Substitutions in a nanobody against an ABM domain-containing protein

The target is an ABM domain-containing protein from an Alphaproteobacteria bacterium.

Target sequence: MYQVTITNTFPSDSDCDMFIMVLQQQWPNFINRLPEARMDIFRSEKDQNVMQASWTFQSKEQAAEMQAIADHIILPYRKKLMPKVVRFEGEFVATVSESEN

Starting nanobody, numbered sequentially along the chain: EVQLQESGGGLVQAGGSLRLSCAASGRTDDIILMGWFRQAPGKEREFVAEIFLEGGLTYYADSVKGRFTISRDNAKNTVYLQMNSLKPEDTAVYYCAAYDVFRGGYSYWGQGTQVTVSS

Co-folded model of the target and the binder:
Amino acid sequence: MYQVTITNTFPSDSDCDMFIMVLQQQWPNFINRLPEARMDIFRSEKDQNVMQASWTFQSKEQAAEMQAIADHIILPYRKKLMPKVVRFEGEFVATVSESEN
Amino acid sequence: EVQLQESGGGLVQAGGSLRLSCAASGRTDDIILMGWFRQAPGKEREFVAEIFLEGGLTYYADSVKGRFTISRDNAKNTVYLQMNSLKPEDTAVYYCAAYDVFRGGYSYWGQGTQVTVSS
């Protein structure tokens, strides 16, 4: 299991609104190419021009496949909206949950 | 403002081959992907194959994988669907479609070309 988290800071709240809409419009057409991958979209509580796309993949190779698709369907919008981007990538280490009786 | 023109359909015996062509014209700058869909009588239009116009990444429906090949001629703004080992179940109207990145979907469609596979 592999995670990619992309935090985008946009010049305006409206640009952030548009990008969130674009993700929801574009990715349903392609996400079936990424078996068992999941993207969750979060918006910053304090800063309405900040959002985060949080991806969970089966592998690092699947994350690379996601990026190849995104270079076609998302990158053109990034060039128009010009967010500042912070990226995290990592392999799964552990889940912490309460003990079962 | 993108126009798509299909050609190459026809009647063929089972086990035979056909090659479909789709020429794109007009304002193609925002087209990132072209594909083929088909519709048999009484059924919904279904995805067949697609190709990204840069990099050439392809995807196929399971029902045609290994038998059909999508390809592109960048010089002619044309995509092809090579259909081998044809079955009666492949009988349909085949549509070319183009995906406009800023409209977020397959926004342009050809008129369709009939493919009929006889037993």
């Amino acid at each position: 299991m592999y995670q990619v988290t992309i935090t985008n800071t946009f010049p305006s709240d409206s640009d952030c609104d548009m990008f969130i809409m674009v993700l929801q419009q574009q990715w349903p057409n392609f996400i079936n190419r990424l078996p068992e991958a999941r993207m969750d979209i979060f918006r910053s509580e304090k800063d309405q021009n900040v959002m985060q796309a949080s991806w969970t993949f089966q592998s690092k190779e699947q994350a690379a496949e996601m990026q190849a698709i995104a270079d076609h369907i998302i990158l053109p919008y990034r060039k128009k909206l010009m967010p500042k981007v912070v990226r995290f990538e990592g392999e799964f280490v552990a889940t912490v949950s309460e003990s079962e009786n | 403002e993108v126009q798509l023109q299909e050609s190459g359909g026809g009647l063929v015996q089972a086990g035979g081959s056909l090659r479909l062509s789709c020429a794109a014209s007009g304002r193609t700058d925002d087209i990132i992907l072209m594909g083929w869909f088909r519709q048999a009588p009484g059924k919904e239009r279904e995805f067949v194959a697609e190709i990204f116009l840069e990099g050439g990444l392809t995807y196929y429906a399971d029902s045609v994988k290994g038998r059909f090949t999508i390809s592109r001629d960048n010089a002619k703004n044309t995509v092809y669907l090579q259909m081998n080992s044809l079955k009666p179940e492949d009988t349909a109207v085949y549509y070319c479609a183009a995906y406009d990145v800023f409209r977020g979907g397959y926004s342009y469609w050809g008129q369709g070309t009939q493919v009929t596979v006889s037993s």

All structures and binding effects here are computed rather than measured, so they may be mistaken.

Where Y99W is made in the binder's CDR3, predicted affinity falls steeply. The tyrosine hydrogen-bonds to target Q26 and N29 and rests against N29 and F30, while the tryptophan variant cannot be placed reliably on the target. A larger ring without the hydroxyl may suit neither the space nor the polar partners. The starting design remains the reference, the best design so far, on which each step builds.

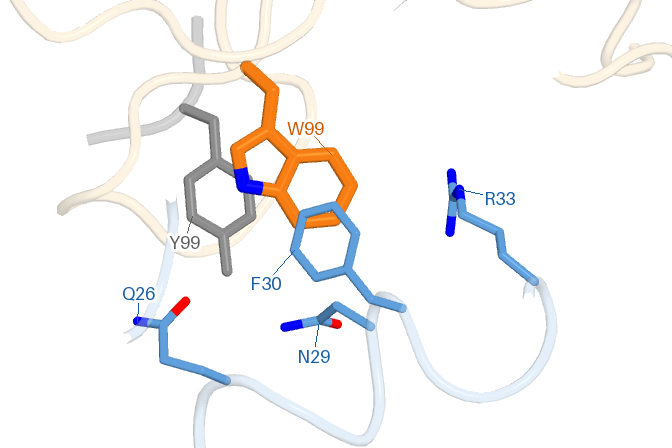
Y99W beside target Q26, N29, F30 and R33, with the old side chain in gray, the new one in orange and target residues in blue. These views use one predicted model apiece and draw its polar contacts as dashes; the text follows the consensus of the predictions, so the two can differ.

Against the reference, the L33V variant wins on predicted affinity. This CDR1 position touches target F30 with either side chain, but with valine, binder F52 and Y59 gain contact with target I69, and framework residue F47 meets target R33. The shorter side chain may let the neighboring surface settle closer. L33V is carried forward.

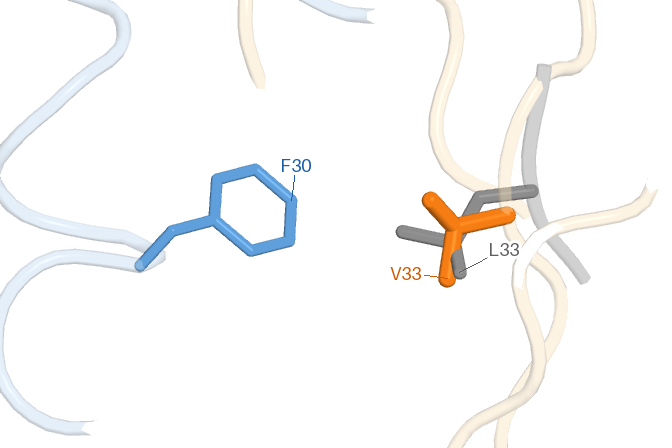
L33V beside target F30.

Relative to the reference, Y59E is predicted to make the nanobody a much poorer binder. Y59, in CDR2, lies against target R33, E65 and I69 and hydrogen-bonds to E65. The variant has no dependable binding geometry. Glutamate might seem a good partner for R33, but it gives up the ring and brings a negative charge near E65, and either could hurt.

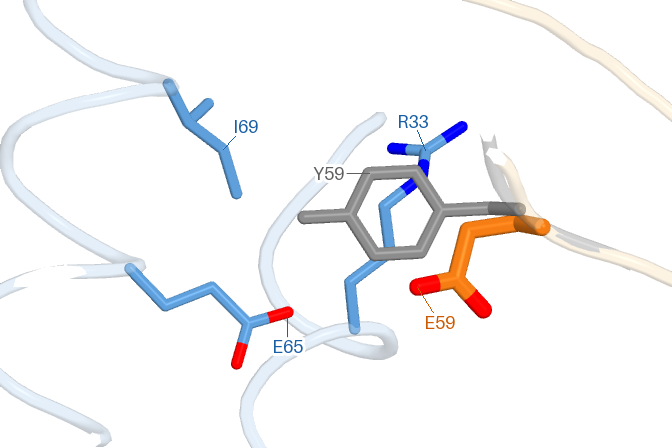
Y59E with target R33, E65 and I69.

Together, V33L, E54D and F102D probably leave the binder holding the target far less tightly, and the modelled placement becomes uncertain. V33L undoes the earlier gain. E54D shortens a CDR2 residue whose backbone hydrogen-bonds to target H72, and F102D puts a charge where a CDR3 ring covers target P76, Y77 and K80. Losing that ring looks costly, but the step cannot apportion blame.

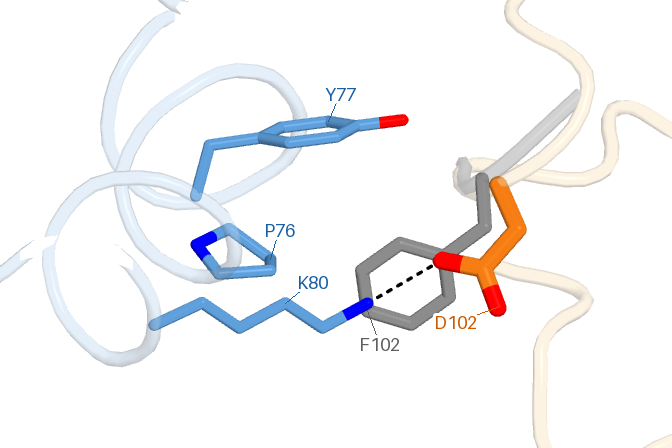
F102D with target P76, Y77 and K80.

For F52L, the affinity prediction is a large decline from the reference. The CDR2 phenylalanine reaches target F30, I69 and H72, whereas no convincing complex emerges with leucine. Being hydrophobic is apparently not enough here, and a broad, flat ring may be needed to span all three partners.

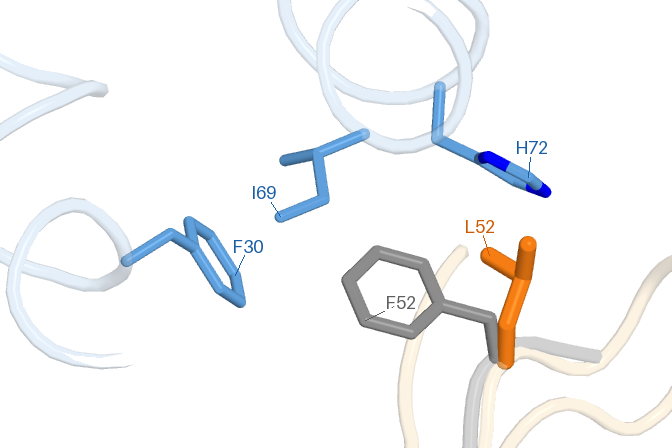
F52L, overlaid on the earlier design's pose, with target F30, I69 and H72.

Where L57F, Y59L and Y99L are made together, computed affinity drops sharply and the binder's position is unresolved. L57F enlarges a CDR2 side chain touching target A68. The other substitutions remove two tyrosines, one bonded to target E65 and the other to Q26 and N29. Leucine cannot make side-chain hydrogen bonds, a plausible cost, although none of the three is tested alone.

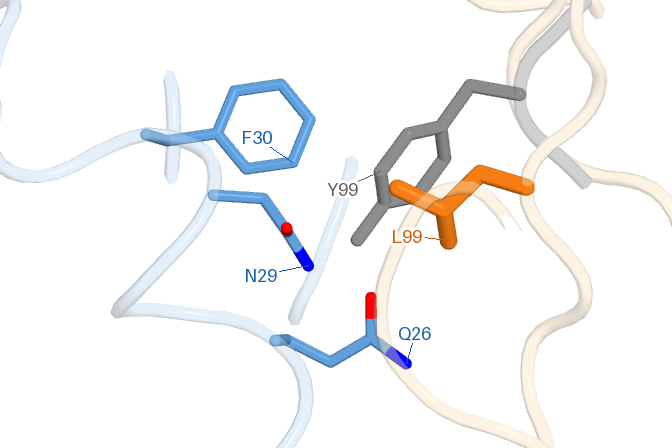
Y99L with target Q26, N29 and F30.

Against the reference, the Y99K variant loses heavily on predicted affinity, with no trustworthy arrangement on the target. Lysine can donate hydrogen bonds, but it is flexible and charged, and offers no ring to target N29 and F30. Taken with the tryptophan result, this suggests the site favors tyrosine's particular combination of shape and polarity.

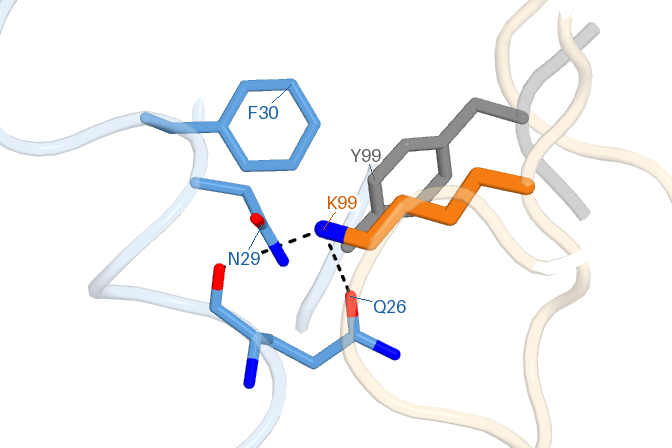
Y99K with target Q26, N29 and F30.

Relative to the reference, I32W gives a roughly equivalent binder in the prediction. The CDR1 isoleucine touches target H72 and I73. Tryptophan keeps only H72, while binder V33 and E54 pick up contacts with that histidine. The position evidently accommodates bulk, perhaps with gains and losses cancelling. The reference keeps I32.

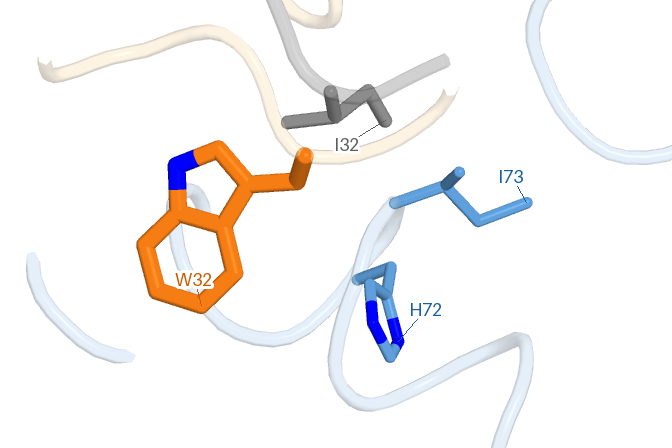
I32W beside target H72 and I73.

Probably, the CDR3 combination R103K, G104P and S107A leaves the nanobody binding more tightly. The backbone hydrogen bond from R103 to target Q25 goes, and lysine only grazes Q25 and Q26. Proline trades the glycine's backbone bond to target N29 for contact with Q25, and binder Y99 also loses its bond to N29. Position 107 has no lasting contact either way.

A gain despite lost hydrogen bonds is not obvious from the contacts. Proline may stiffen the loop in a useful shape, but the substitutions arrive together, so that is conjecture. All three enter the reference.

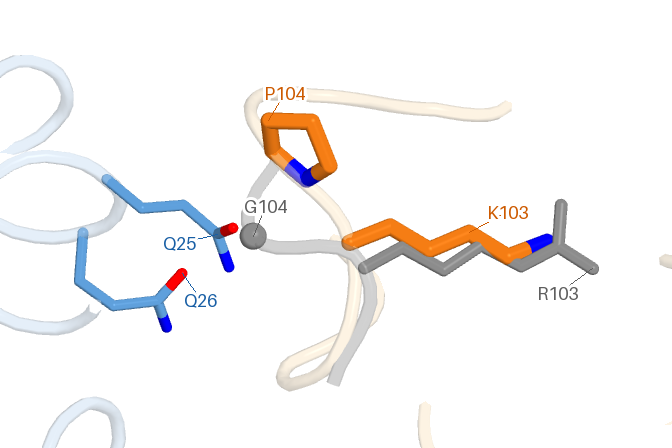
G104P and R103K with target Q25 and Q26.

With F52Y, E54S and Y59Q, the affinity forecast is far below the reference, and no well-defined complex forms. F52Y adds a hydroxyl to the ring lying against target F30 and H72, while Y59Q removes the ring against R33 and I69. E54S could in principle retain the backbone bond to H72. Making this CDR2 face more polar may weaken its fit, though the individual effects are unknown.

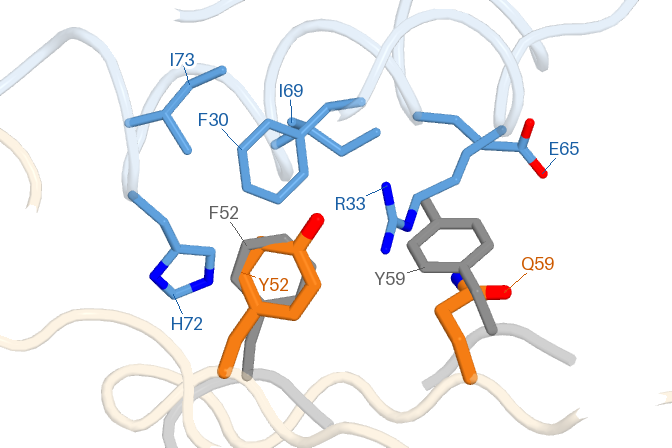
F52Y and Y59Q with target F30, R33, E65, I69, H72 and I73.

Where I32V is made, predicted affinity climbs. Valine keeps the contact with target H72 and gives up I73, while binder E54 now leans on H72 as well as hydrogen-bonding to it. Tryptophan produces much the same changes without a gain, so the contacts alone don't explain the difference. A compact side chain may simply fit more comfortably. I32V joins the reference.

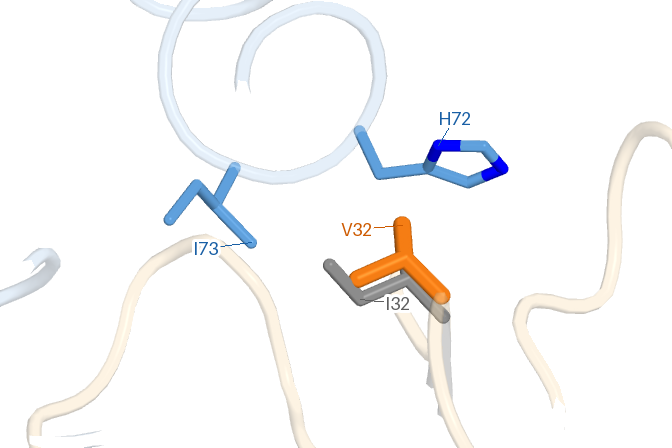
I32V beside target H72 and I73.

Against the reference, the variant with F52G, E54P and Y59P loses by a wide margin on predicted affinity, and its docking is unreliable. It strips away both CDR2 rings, which between them cover target F30, R33, I69 and H72. The prolines also restrict the backbone, including at position 54, where it bonds to H72. Lost surface and a distorted loop are both plausible causes.

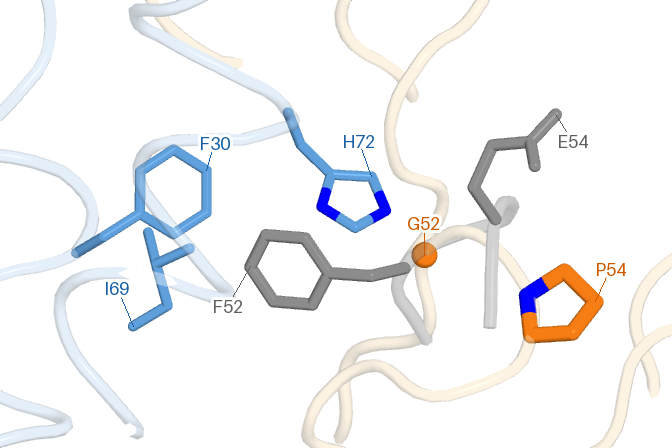
F52G and E54P, overlaid on the earlier design's pose, with target F30, I69 and H72.

Relative to the reference, Y59W, V101F and Y106K together make a far weaker predicted binder, with no settled position on the target. Y59W removes the hydroxyl available to target E65. V101 in CDR3 nestles against target I73 and P76 while its backbone bonds to Q26 and Y77, so phenylalanine could crowd a close fit. Y106 only brushes target F30, but lysine there adds a charge nearby. Any of the three could contribute.

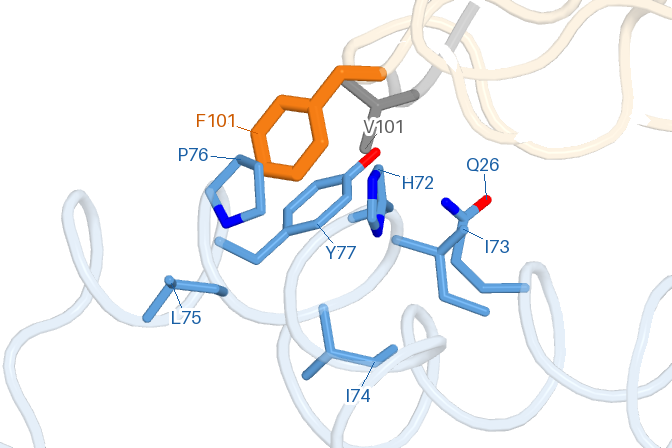
V101F, overlaid on the earlier design's pose, with target residues including Q26, I73, P76 and Y77.

Y99P probably leaves the binder attached far less tightly, and the computed complex is too uncertain to read. In the current reference, the tyrosine hydrogen-bonds to target Q26 and lies along Q26, N29 and F30. Proline has neither the reach nor the hydroxyl, and may also bend CDR3. Like the other replacements here, it lacks what tyrosine seems to supply.

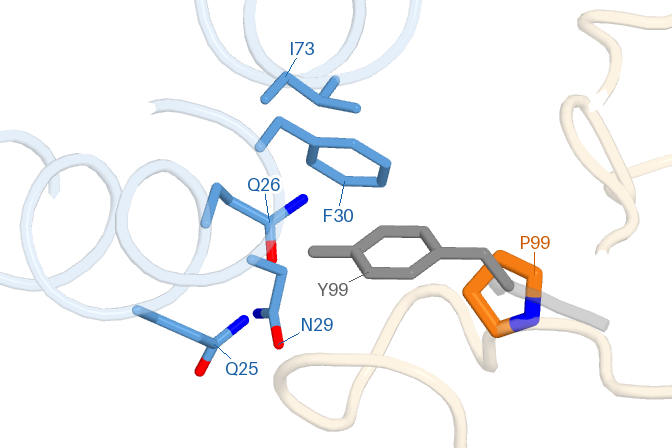
Y99P, overlaid on the earlier design's pose, with target Q25, Q26, N29, F30 and I73.

For V33T, L53I and K103R, the predicted result is a steep decline from the reference, although a complex is still modelled. Threonine still touches target F30, isoleucine loses the leucine's faint contact with H72, and arginine skims Q25 and Q26 much as lysine does. Elsewhere, binder E50, E54 and Y99 stop resting against target F30, H72 and Q26, respectively. A polar hydroxyl beside F30 or a branched residue at CDR2 position 53 could loosen the fit, but this step does not separate the causes.

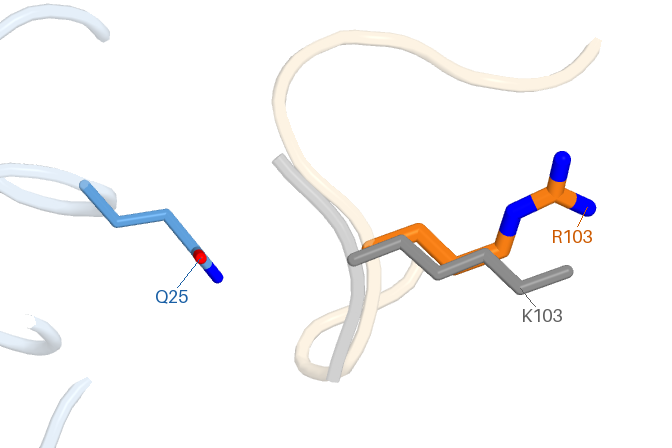
K103R beside target Q25.

Where E50Q is made, the binder's expected affinity plunges and no credible placement remains. This CDR2 glutamate forms a salt bridge with target R33 and also touches F30. Glutamine is almost the same size but neutral, which makes a good case that the negative charge is what matters.

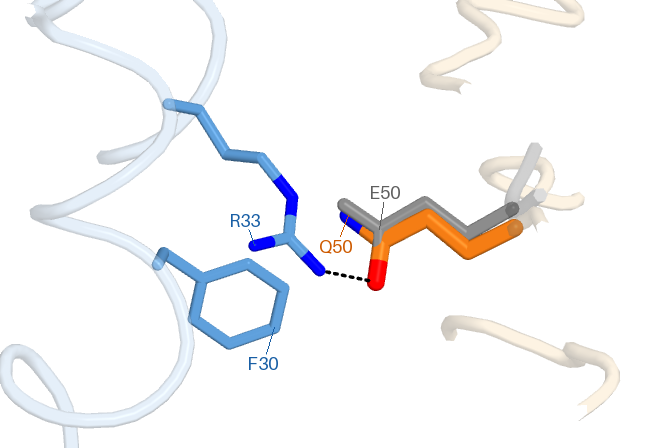
E50Q with target F30 and R33.

Against the reference, the F102N variant loses on predicted affinity, though less severely than E50Q. The phenylalanine covers target P76, Y77 and K80. Asparagine makes only glancing contact with Q25, Y77 and K80, and neighboring binder V101 loses its contact with P76. A small polar group probably cannot replace a ring against proline, tyrosine and the hydrocarbon stem of lysine.

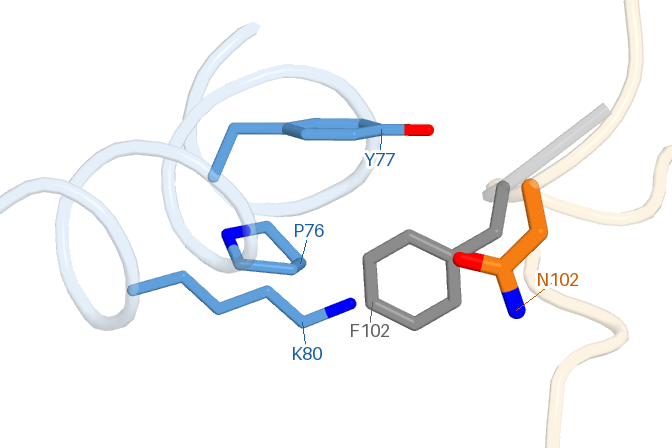
F102N with target P76, Y77 and K80.

Relative to the reference, K103R alone is predicted to give an essentially equivalent binder. Lysine lightly touches target Q25, Q26 and Y77, and arginine just Q25 and Q26, so K103 stays. This suggests that the earlier CDR3 gain comes from G104P, S107A or both, and that the loss with V33T, L53I and K103R comes mainly from one or both of the first two.

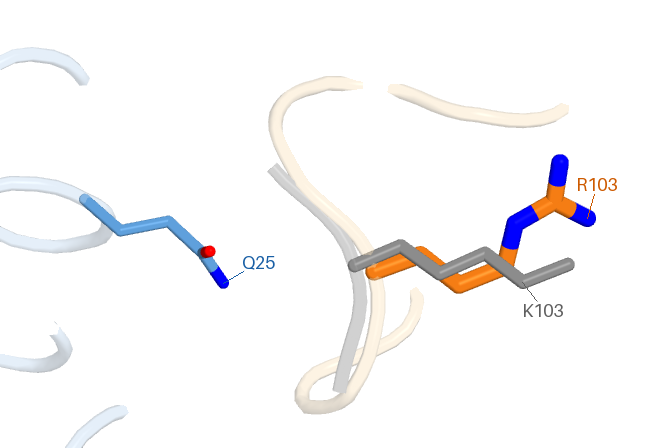
K103R beside target Q25.

The best design overall carries I32V, L33V, R103K, G104P and S107A. It is predicted to bind far better than the starting nanobody, with moderate confidence in the modelled interface.

Final sequence: EVQLQESGGGLVQAGGSLRLSCAASGRTDDIVVMGWFRQAPGKEREFVAEIFLEGGLTYYADSVKGRFTISRDNAKNTVYLQMNSLKPEDTAVYYCAAYDVFKPGYAYWGQGTQVTVSS

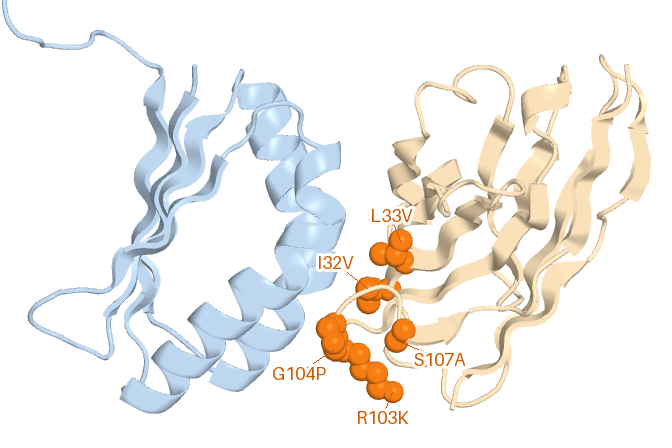
The final complex, with the target in pale blue, the binder in pale orange and side chains that differ from the start as orange spheres.

On this helical face of the target, the predictions favor a set of well-fitted aromatic side chains and one salt bridge. Binder F52 spans target F30, I69 and H72, Y59 covers R33 and I69 while bonding to E65, and Y99 lies along Q26, N29 and F30 while bonding to Q26. F102 provides the ring against P76, Y77 and K80. Target R33 calls for the negative charge of binder E50, with F47 alongside.

Around these, the predictions favor compact hydrophobic residues, with valine at binder positions 32 and 33 facing target H72 and F30. The best design also retains V101 and E54, whose backbones hydrogen-bond to the target, and has P104 against target Q25, though none of those is tested alone. Position 103 takes lysine or arginine about equally. The changes to avoid, on this computed evidence, are neutralizing E50, trading the rings at 52, 59 and 102 for aliphatic or polar side chains, and replacing Y99, even with a larger aromatic.